# Shaping a minibinder against a DUF4468 protein

An arginine in a surface loop, just past two leucines, a threonine and a glycine, is the landmark of this site on a DUF4468 domain-containing protein from Bacteroidota. The binder is a helical miniprotein of 65 residues.

Target sequence: MRMFQVILTALVAQGIAAQTAPTGSTSHAAYVVTEEISLAMNKAQIIQALPDAWGVSFAQEPGAHLGPVDVEGGIAEGQARVNYRSKLLTGREETMGTITYRVTIQAHNGRCIVRVHDLRHTGNRNAIGGGIHAGPILEGTAPDEGYPGMGLGSSRRIHADIRGAADARIRETIRRFAGRLRTLAGE

Starting binder: NDIPVEDDFKEALIDDVRILIKGLPGAAEILAYFSKKFHAAKTLGEANEIYAEAEKTKAEVLAQQ

The two are predicted to dock like this:
């Protein structure tokens, strides 16, 4: 009885590899941008500076919003968008739209960690067929199946283009955020 | 759009046309026609124009039904 239960537990723990052969999007990590900013400021000073640094950076982005700052936890949450238009598939406006994202800002003595995550692409809802929506932005060669109305090759090319556009804009925005924090620190 | 088009990008667009015209009368002939045009394309702009032509061809075929 106990030997049978151990065998059954081991099979479940290993996940029946033949039946669970990897499929599609489950093999790709979410795309995330994380930056650690070293500063000559303590936690309280960084927290006090967050609205100003946000104001000259992320606040300039479409749909930007900074939520309440958890002063005790040293955490702020925000969101913003990147407007997107394909440079690869010109004339195909079904992917034109937005890349929304969340921002988590953590303050510690001498450093601030900015994490941009939960990136999601929504295409042109007004296009015939309701648009093409990449959804969650993933690392690597994604997606593993073509978007409805688009072949796999083009879907992977557009996903990478969306990710690249987001990456470029987000890193520029983080640089402005960090630059303002350093200015406020007297650096 | 004078940027040179890559061969695998042309193949991706051919696959897009296959999906676009699936189920139409004459789909195999339409695909063969556009495949030849894509293989001759030299630039990204040319490839995107060929795809736009395929969209128009679909619309014309549907209008004749």
């Amino acid at each position: 009885m106990r030997m049978f239960q151990v065998i059954l537990t081991a099979l479940v723990a290993q996940g029946i590899a033949a039946q669970t052969a990897p499929t599609g999007s489950t093999s790709h990590a979410a795309y995330v941008v994380t930056e650690e900013i070293s500063l000559a400021m303590n936690k309280a000073q960084i927290i006090q500076a967050l609205p100003d640094a946000w104001g000259v950076s992320f606040a300039q982005e479409p749909g930007a919003h900074l939520g309440p700052v958890d002063v005790e936890g040293g955490i702020a949450e925000g969101q913003a968008r990147v407007n997107y238009r394909s440079k690869l598939l010109t004339g195909r406006e079904e992917t034109m739209g937005t890349i929304t994202y969340r921002v988590t800002i953590q303050a510690h003595n001498g450093r601030c960690i900015v994490r941009v995550h939960d990136l999601r692409h929504t295409g042109n809802r007004n296009a015939i067929g309701g648009g093409i929506h990449a959804g969650p932005i993933l690392e690597g060669t994604a997606p593993d199946e073509g978007y409805p109305g688009m072949g796999l090759g083009s879907s992977r090319r557009i996903h990478a283009d969306i990710r690249g556009a987001a990456d470029a804009r987000i890193r520029e925005t983080i640089r402005r955020f960090a630059g303002r924090l350093r200015t406020l620190a007297g650096e | 759009n004078d940027i040179p088009v890559e061969d695998d990008f042309k193949e991706a667009l051919i696959d897009d046309v296959r999906i676009l015209i699936k189920g139409l009368p004459g789909a195999a002939e339409i695909l063969a026609y556009f495949s030849k045009k894509f293989h001759a394309a030299k630039t990204l702009g040319e490839a995107n124009e060929i795809y736009a032509e395929a969209e128009k061809t679909k619309a014309e075929v549907l209008a004749q039904q």

The site has two parts: the loop from Lys87 to Arg92, which leads into a helix carrying Glu94, and the stretch from Gly149 to Arg157, which also turns helical. The binder faces them with its first and third helices. All structures here are computational predictions, and each effect is calculated from the modelled interface, not measured. Every step mutates the reference, the best design so far, and is compared with it.

## The two helices against the site

The first step is Phe9Met, in the binder's first helix, where the phenylalanine packs against target Leu89 and Arg157. The mutation is predicted to weaken binding sharply. No reliable placement of the binder emerges, so there are no new contacts to read. Methionine is hydrophobic too, which suggests that the size and rigid shape of the ring matter.

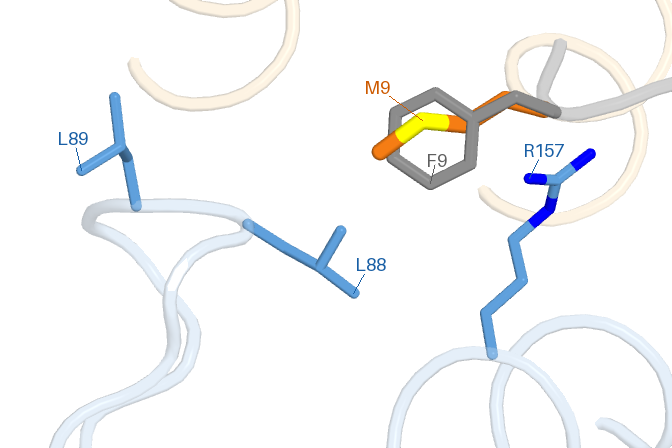
Phe9Met beside target Leu88, Leu89 and Arg157, with the old side chain in gray, the new one in orange and target residues in blue. Throughout, dashed lines are the polar contacts of just the one model drawn; the text counts only contacts that most of the models share.

Glu55Lys reverses a charge in the third helix, where the glutamate makes no consistent contact with the target. Predicted binding strengthens. The lysine forms a salt bridge with target Glu94, so the gain probably comes from giving that acid a partner in place of a like charge. Lys55 is carried forward in the new reference.

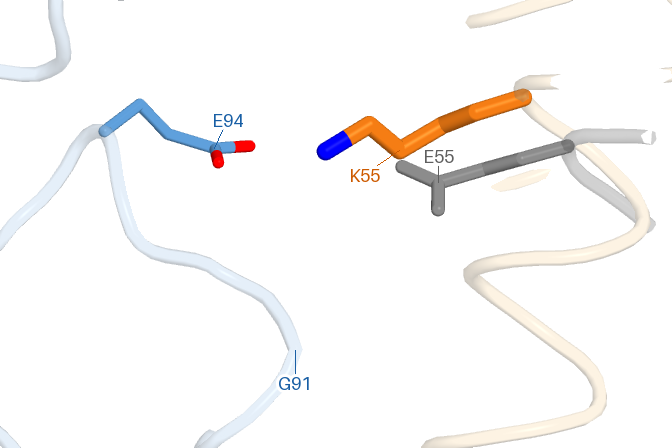
Glu55Lys with target Gly91 and Glu94.

Asp16Asn alters a binder residue that links both parts of the site, through a salt bridge to target Arg92 and hydrogen bonds to Ser154 and the backbone of Gly151. A large loss of binding is predicted, and the complex can no longer be modelled with confidence. Asparagine has nearly the same shape, but it is neutral and swaps an acceptor oxygen for a donor group. The carboxylate itself seems to be what this spot needs.

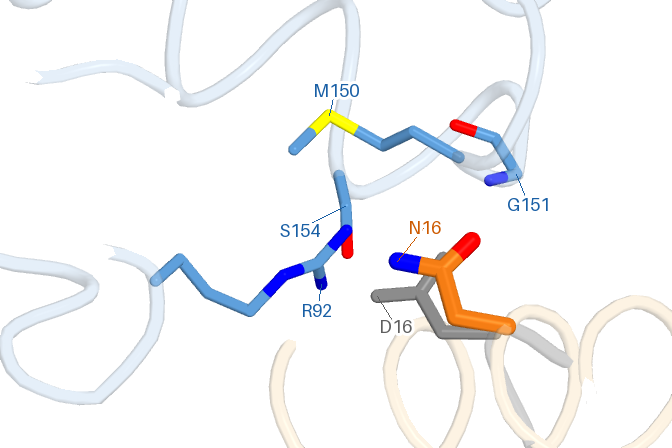
Asp16Asn, laid onto the earlier design's pose, with target Arg92, Met150, Gly151 and Ser154.

One turn back along the helix, Ala12Asp replaces a methyl group that rests on target Gly153. This is predicted to strengthen binding. The aspartate keeps that contact and adds a salt bridge to target Arg157, while binder Leu44 now packs against target Leu88. A short acid apparently fits close to the target's helix and still reaches the arginine. The reference now holds Asp12 and Lys55.

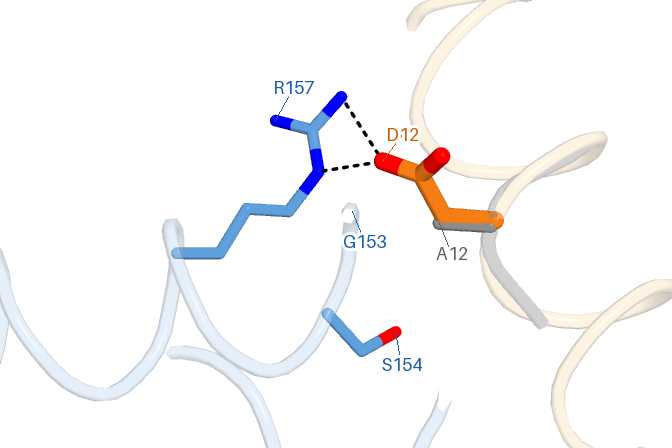
Ala12Asp with target Gly153, Ser154 and Arg157.

## Along the third helix

Thr57Val exchanges a hydroxyl for a methyl on a binder residue with no regular target contact. Predicted binding is essentially unchanged. The valine makes no lasting contact either, and the reference keeps its threonine.

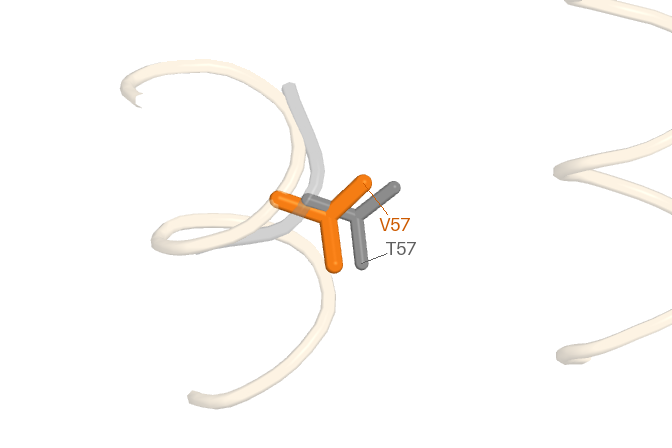
Thr57Val, with no target residue close enough to be drawn.

Tyr51His puts a smaller ring where the binder's tyrosine packs against target Arg92. The model predicts much weaker binding. Histidine only grazes target Thr90, and the binder shifts, losing the bridge from Asp16 to Arg92, the packing of Leu44 on Leu88 and the hydrogen bond from Asn48 to the Leu88 backbone. Aromatic rings often lie against arginine side chains, and the tyrosine may hold this one in position for Asp16.

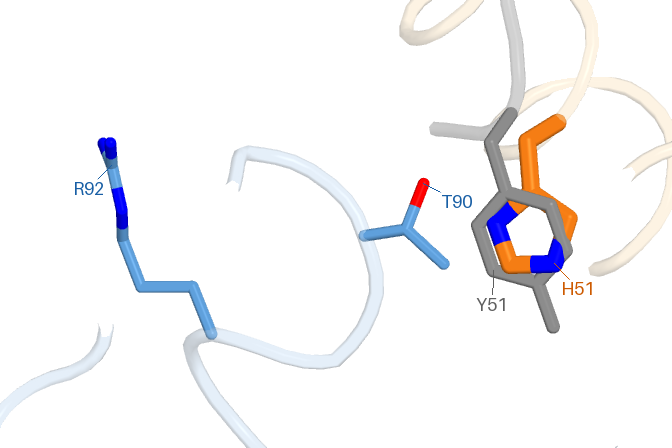
Tyr51His with target Thr90 and Arg92.

Glu46Gln removes a charge from a binder residue that does not steadily engage the target. It makes no appreciable difference to predicted binding. Glutamine stays out of the interface as well, and the mutation is not kept.

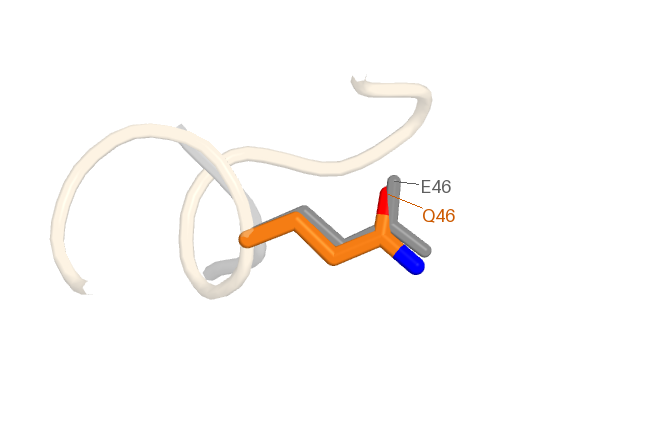
Glu46Gln, with no target residue near enough to show.

## Around the leucine loop and its neighbours

Phe9Gly deletes the binder side chain that, in the current reference, packs against target Leu88, Leu89 and Arg157. Binding is predicted to weaken greatly. Glycine just brushes Arg157, and the third helix suffers too: Leu44 and Asn48 lose their contacts with Leu88, and Lys55 loses a hydrogen bond it had been making to the backbone of target Gly91. The ring probably helps seat the whole loop, though glycine may also destabilize the binder's helix.

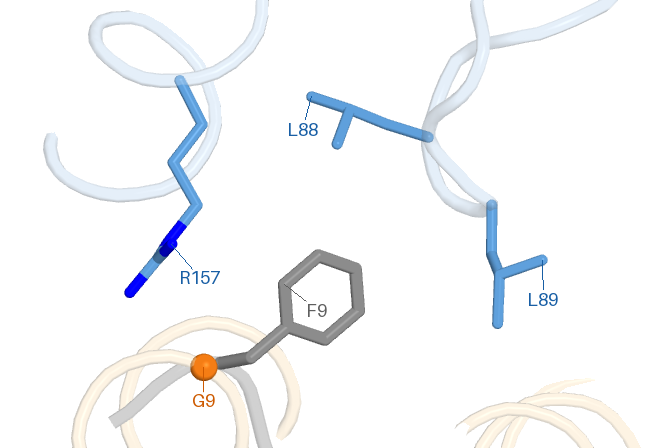
Phe9Gly with target Leu88, Leu89 and Arg157.

Asn48Ser shortens a binder residue that packs on target Leu89 and hydrogen bonds to Thr90 and the Leu88 backbone. The prediction is a steep drop in binding. Serine retains only the packing, and the binder moves. Its Leu13, Asp16 and Ile19 pick up contacts with target Leu89, Thr90 and Met150, respectively, but Asp16 loses its bridge to Arg92, Tyr51 leaves that arginine and Leu44 leaves Leu88. The amide, able to donate and accept hydrogen bonds at once, likely fixes the alignment with the loop in a way a short hydroxyl cannot.

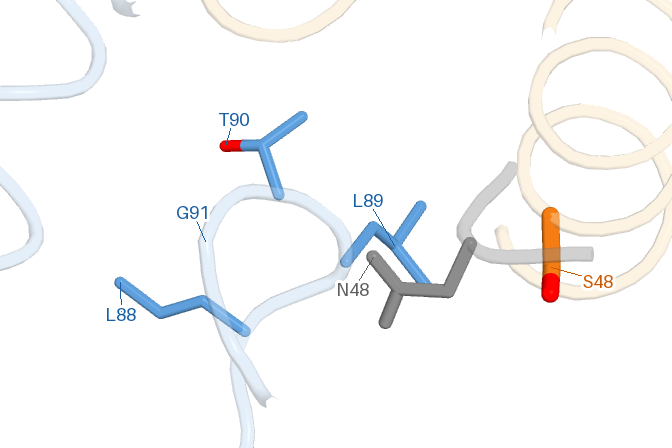
Asn48Ser with target Leu88, Leu89, Thr90 and Gly91.

Asp16Ser places a small hydroxyl where the binder's aspartate joins target Arg92, Gly151 and Ser154. It is predicted to weaken binding severely, and the model finds no dependable arrangement of the two chains. Like asparagine, serine can form hydrogen bonds but has no charge, which again points to the acid.

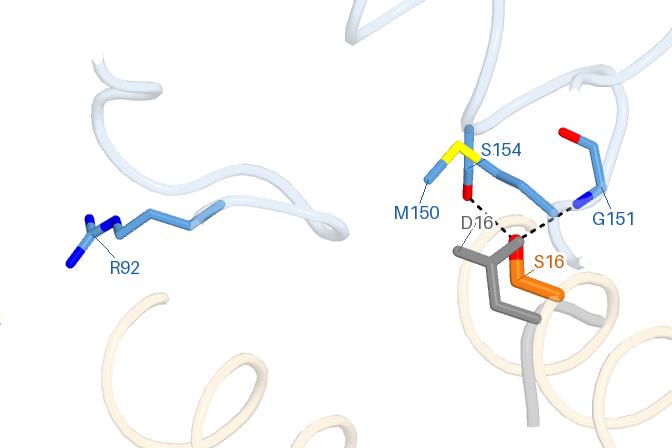
Asp16Ser with target Arg92, Met150, Gly151 and Ser154.

Tyr51Glu substitutes an acid for the binder ring lying on target Arg92. Predicted binding falls a long way. Although a salt bridge might seem possible, none appears: the glutamate only skims target Leu89, Thr90 and Gly91, and binder Leu44 and Asn48 lose their hold on Leu88. Together with the histidine result, this suggests that the position needs a broad packing surface more than an opposite charge.

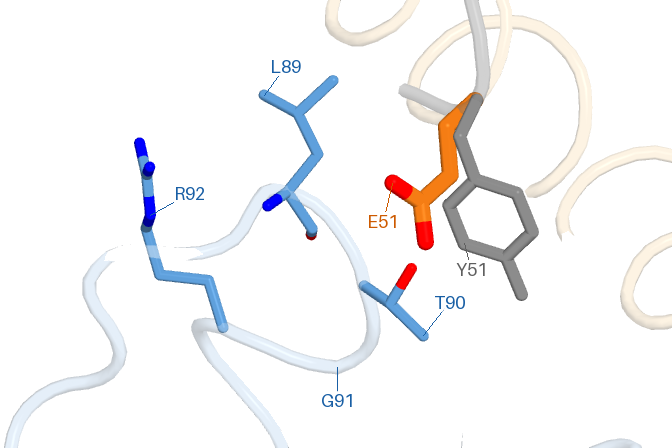
Tyr51Glu with target Leu89, Thr90, Gly91 and Arg92.

Asp15Glu + Thr57Val combines two conservative binder mutations. The aspartate lightly touches target Gly151 and Leu152, and the threonine has no steady partner. The pair leaves predicted binding about where it was. Glu15 makes only marginal contact with Gly151 and Val57 remains unengaged, so both seem peripheral. Neither is retained from this step.

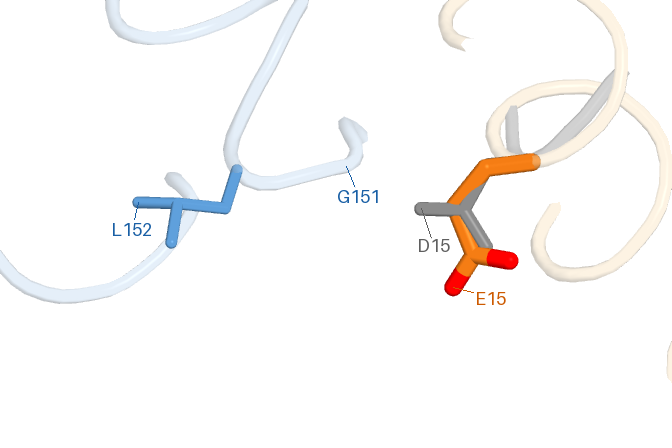
Asp15Glu with target Gly151 and Leu152.

Phe9Glu introduces a charge where the binder's ring covers target Leu88, Leu89 and Arg157. Far weaker binding is predicted. The glutamate packs against Arg157 without forming a salt bridge and lets go of both leucines. The binder shifts, Asp16 loses its bridge to Arg92, and Leu44 and Asn48 lose their contacts with Leu88. As with methionine and glycine, the likely problem is the missing ring, here compounded by a charge beside a hydrophobic patch.

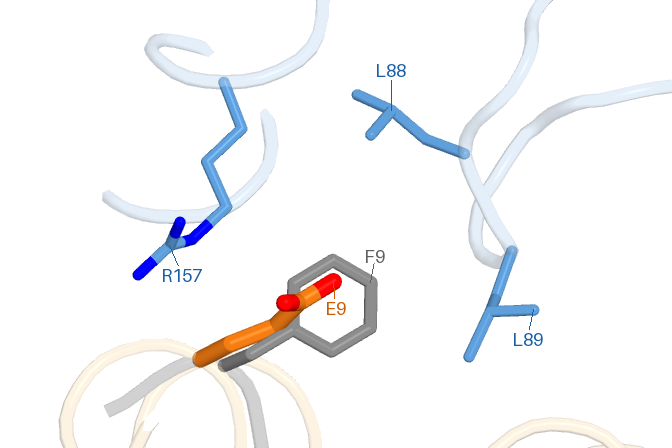
Phe9Glu with target Leu88, Leu89 and Arg157.

Leu44Phe enlarges the binder side chain that packs against target Leu88. This is predicted to weaken binding, though less than the mutations at position 9. The phenylalanine still packs on Leu88, and binder Glu6 regains a salt bridge to target Arg157 that it had in the starting design. These contacts do not explain the loss; the ring may simply fit less comfortably.

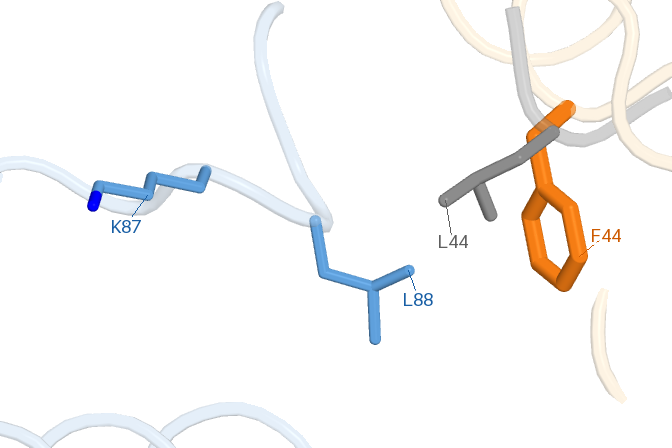
Leu44Phe with target Lys87 and Leu88.

## The middle of the first helix

Asp12Tyr replaces the binder acid that sits on target Gly153 and pairs with Arg157. Predicted binding weakens markedly. Tyrosine still packs on Gly153, but its position no longer supplies a salt bridge, and a returning bridge from binder Glu6 to Arg157 does not compensate. Since alanine also works here without a charge, bulk against the target's helix probably adds to the cost.

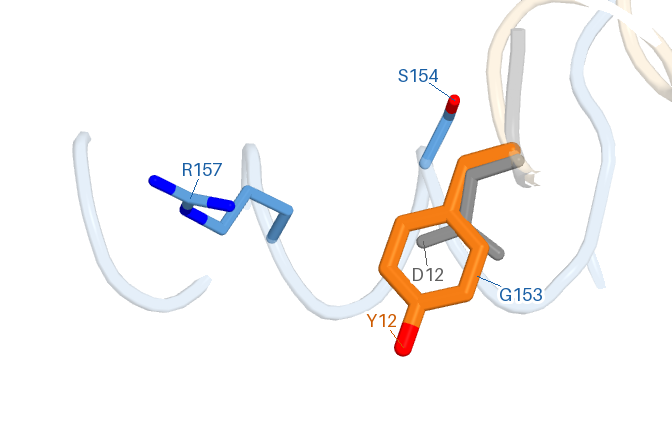
Asp12Tyr with target Gly153, Ser154 and Arg157.

In Leu13Phe + Thr57Val, the binder's leucine starts out just grazing target Leu89 and Ser154, and its threonine lacks any stable contact. The combination is predicted to strengthen binding. Phe13 packs properly against Leu89, while Val57 still finds no partner. Thr57Val alone made no clear difference on this same reference, so the phenylalanine is the likely cause, presumably filling space the leucine left open. Both mutations enter the reference.

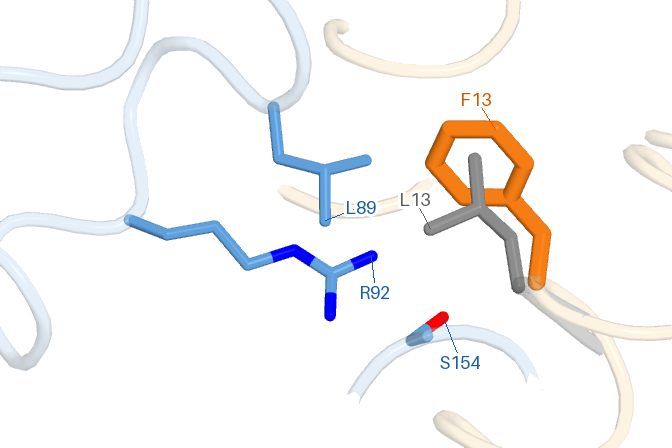
Leu13Phe with target Leu89, Arg92 and Ser154.

Asp16Lys + Lys55His alters two charged binder residues. Asp16 engages target Arg92, Gly151 and Ser154, while Lys55 pairs with Glu94 and hydrogen bonds to the Gly91 backbone. The two mutations together are predicted to weaken binding drastically, and no trustworthy pose results. Their effects cannot be separated, although a lysine facing Arg92 should be repelled, and the other replacements of Asp16 were already costly by themselves. The reference stays as it is.

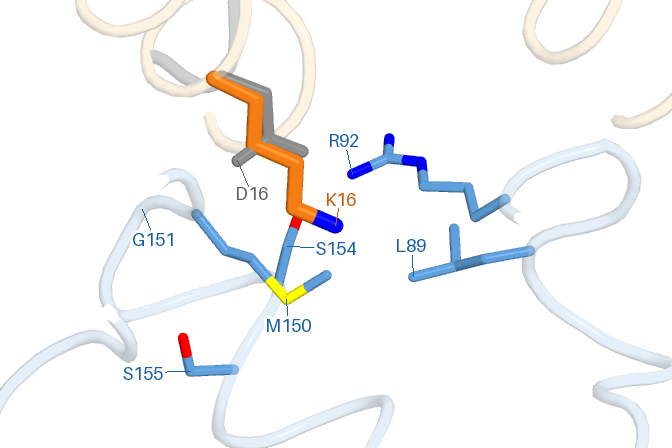
Asp16Lys, laid onto the earlier design's pose, with target Leu89, Arg92, Met150, Gly151, Ser154 and Ser155.

## The whole interface

The best design carries Ala12Asp + Leu13Phe + Glu55Lys + Thr57Val. It is predicted to bind much more strongly than the starting binder, and its interface is modelled with confidence.

Final binder: NDIPVEDDFKEDFIDDVRILIKGLPGAAEILAYFSKKFHAAKTLGEANEIYAEAKKVKAEVLAQQ

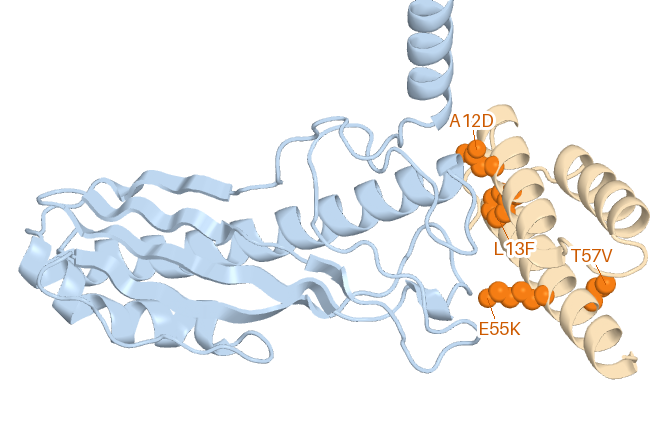
The final complex, with the target in pale blue, the binder in pale orange and the side chains that differ from the start as orange spheres.

The predictions favor a binder that surrounds target Arg92 with an acid and a ring: Asp16 for the salt bridge and the hydrogen bonds to Gly151 and Ser154, and Tyr51 for packing. They favor hydrophobic cover for target Leu88 and Leu89, from phenylalanines at binder positions 9 and 13 and a leucine at 44, with the amide of Asn48 bonding to the same loop. Complementary charges on either side add to this, Asp12 joining Asp8 at target Arg157 and Lys55 meeting target Glu94. Binder Ile19 on target Gly149 and Asn1 on the Lys87 backbone complete the modelled interface, but neither was varied.

The predictions disfavor losing the acid at binder position 16, giving up the ring at 9, putting histidine or glutamate at 51, shortening Asn48, and placing bulky aromatics at 12 or 44. Conservative mutations at 15, 46 and 57 matter little. Above all, the models favor keeping the grip on the loop from Leu88 to Arg92 intact, because losing one contact there tends to take several others with it.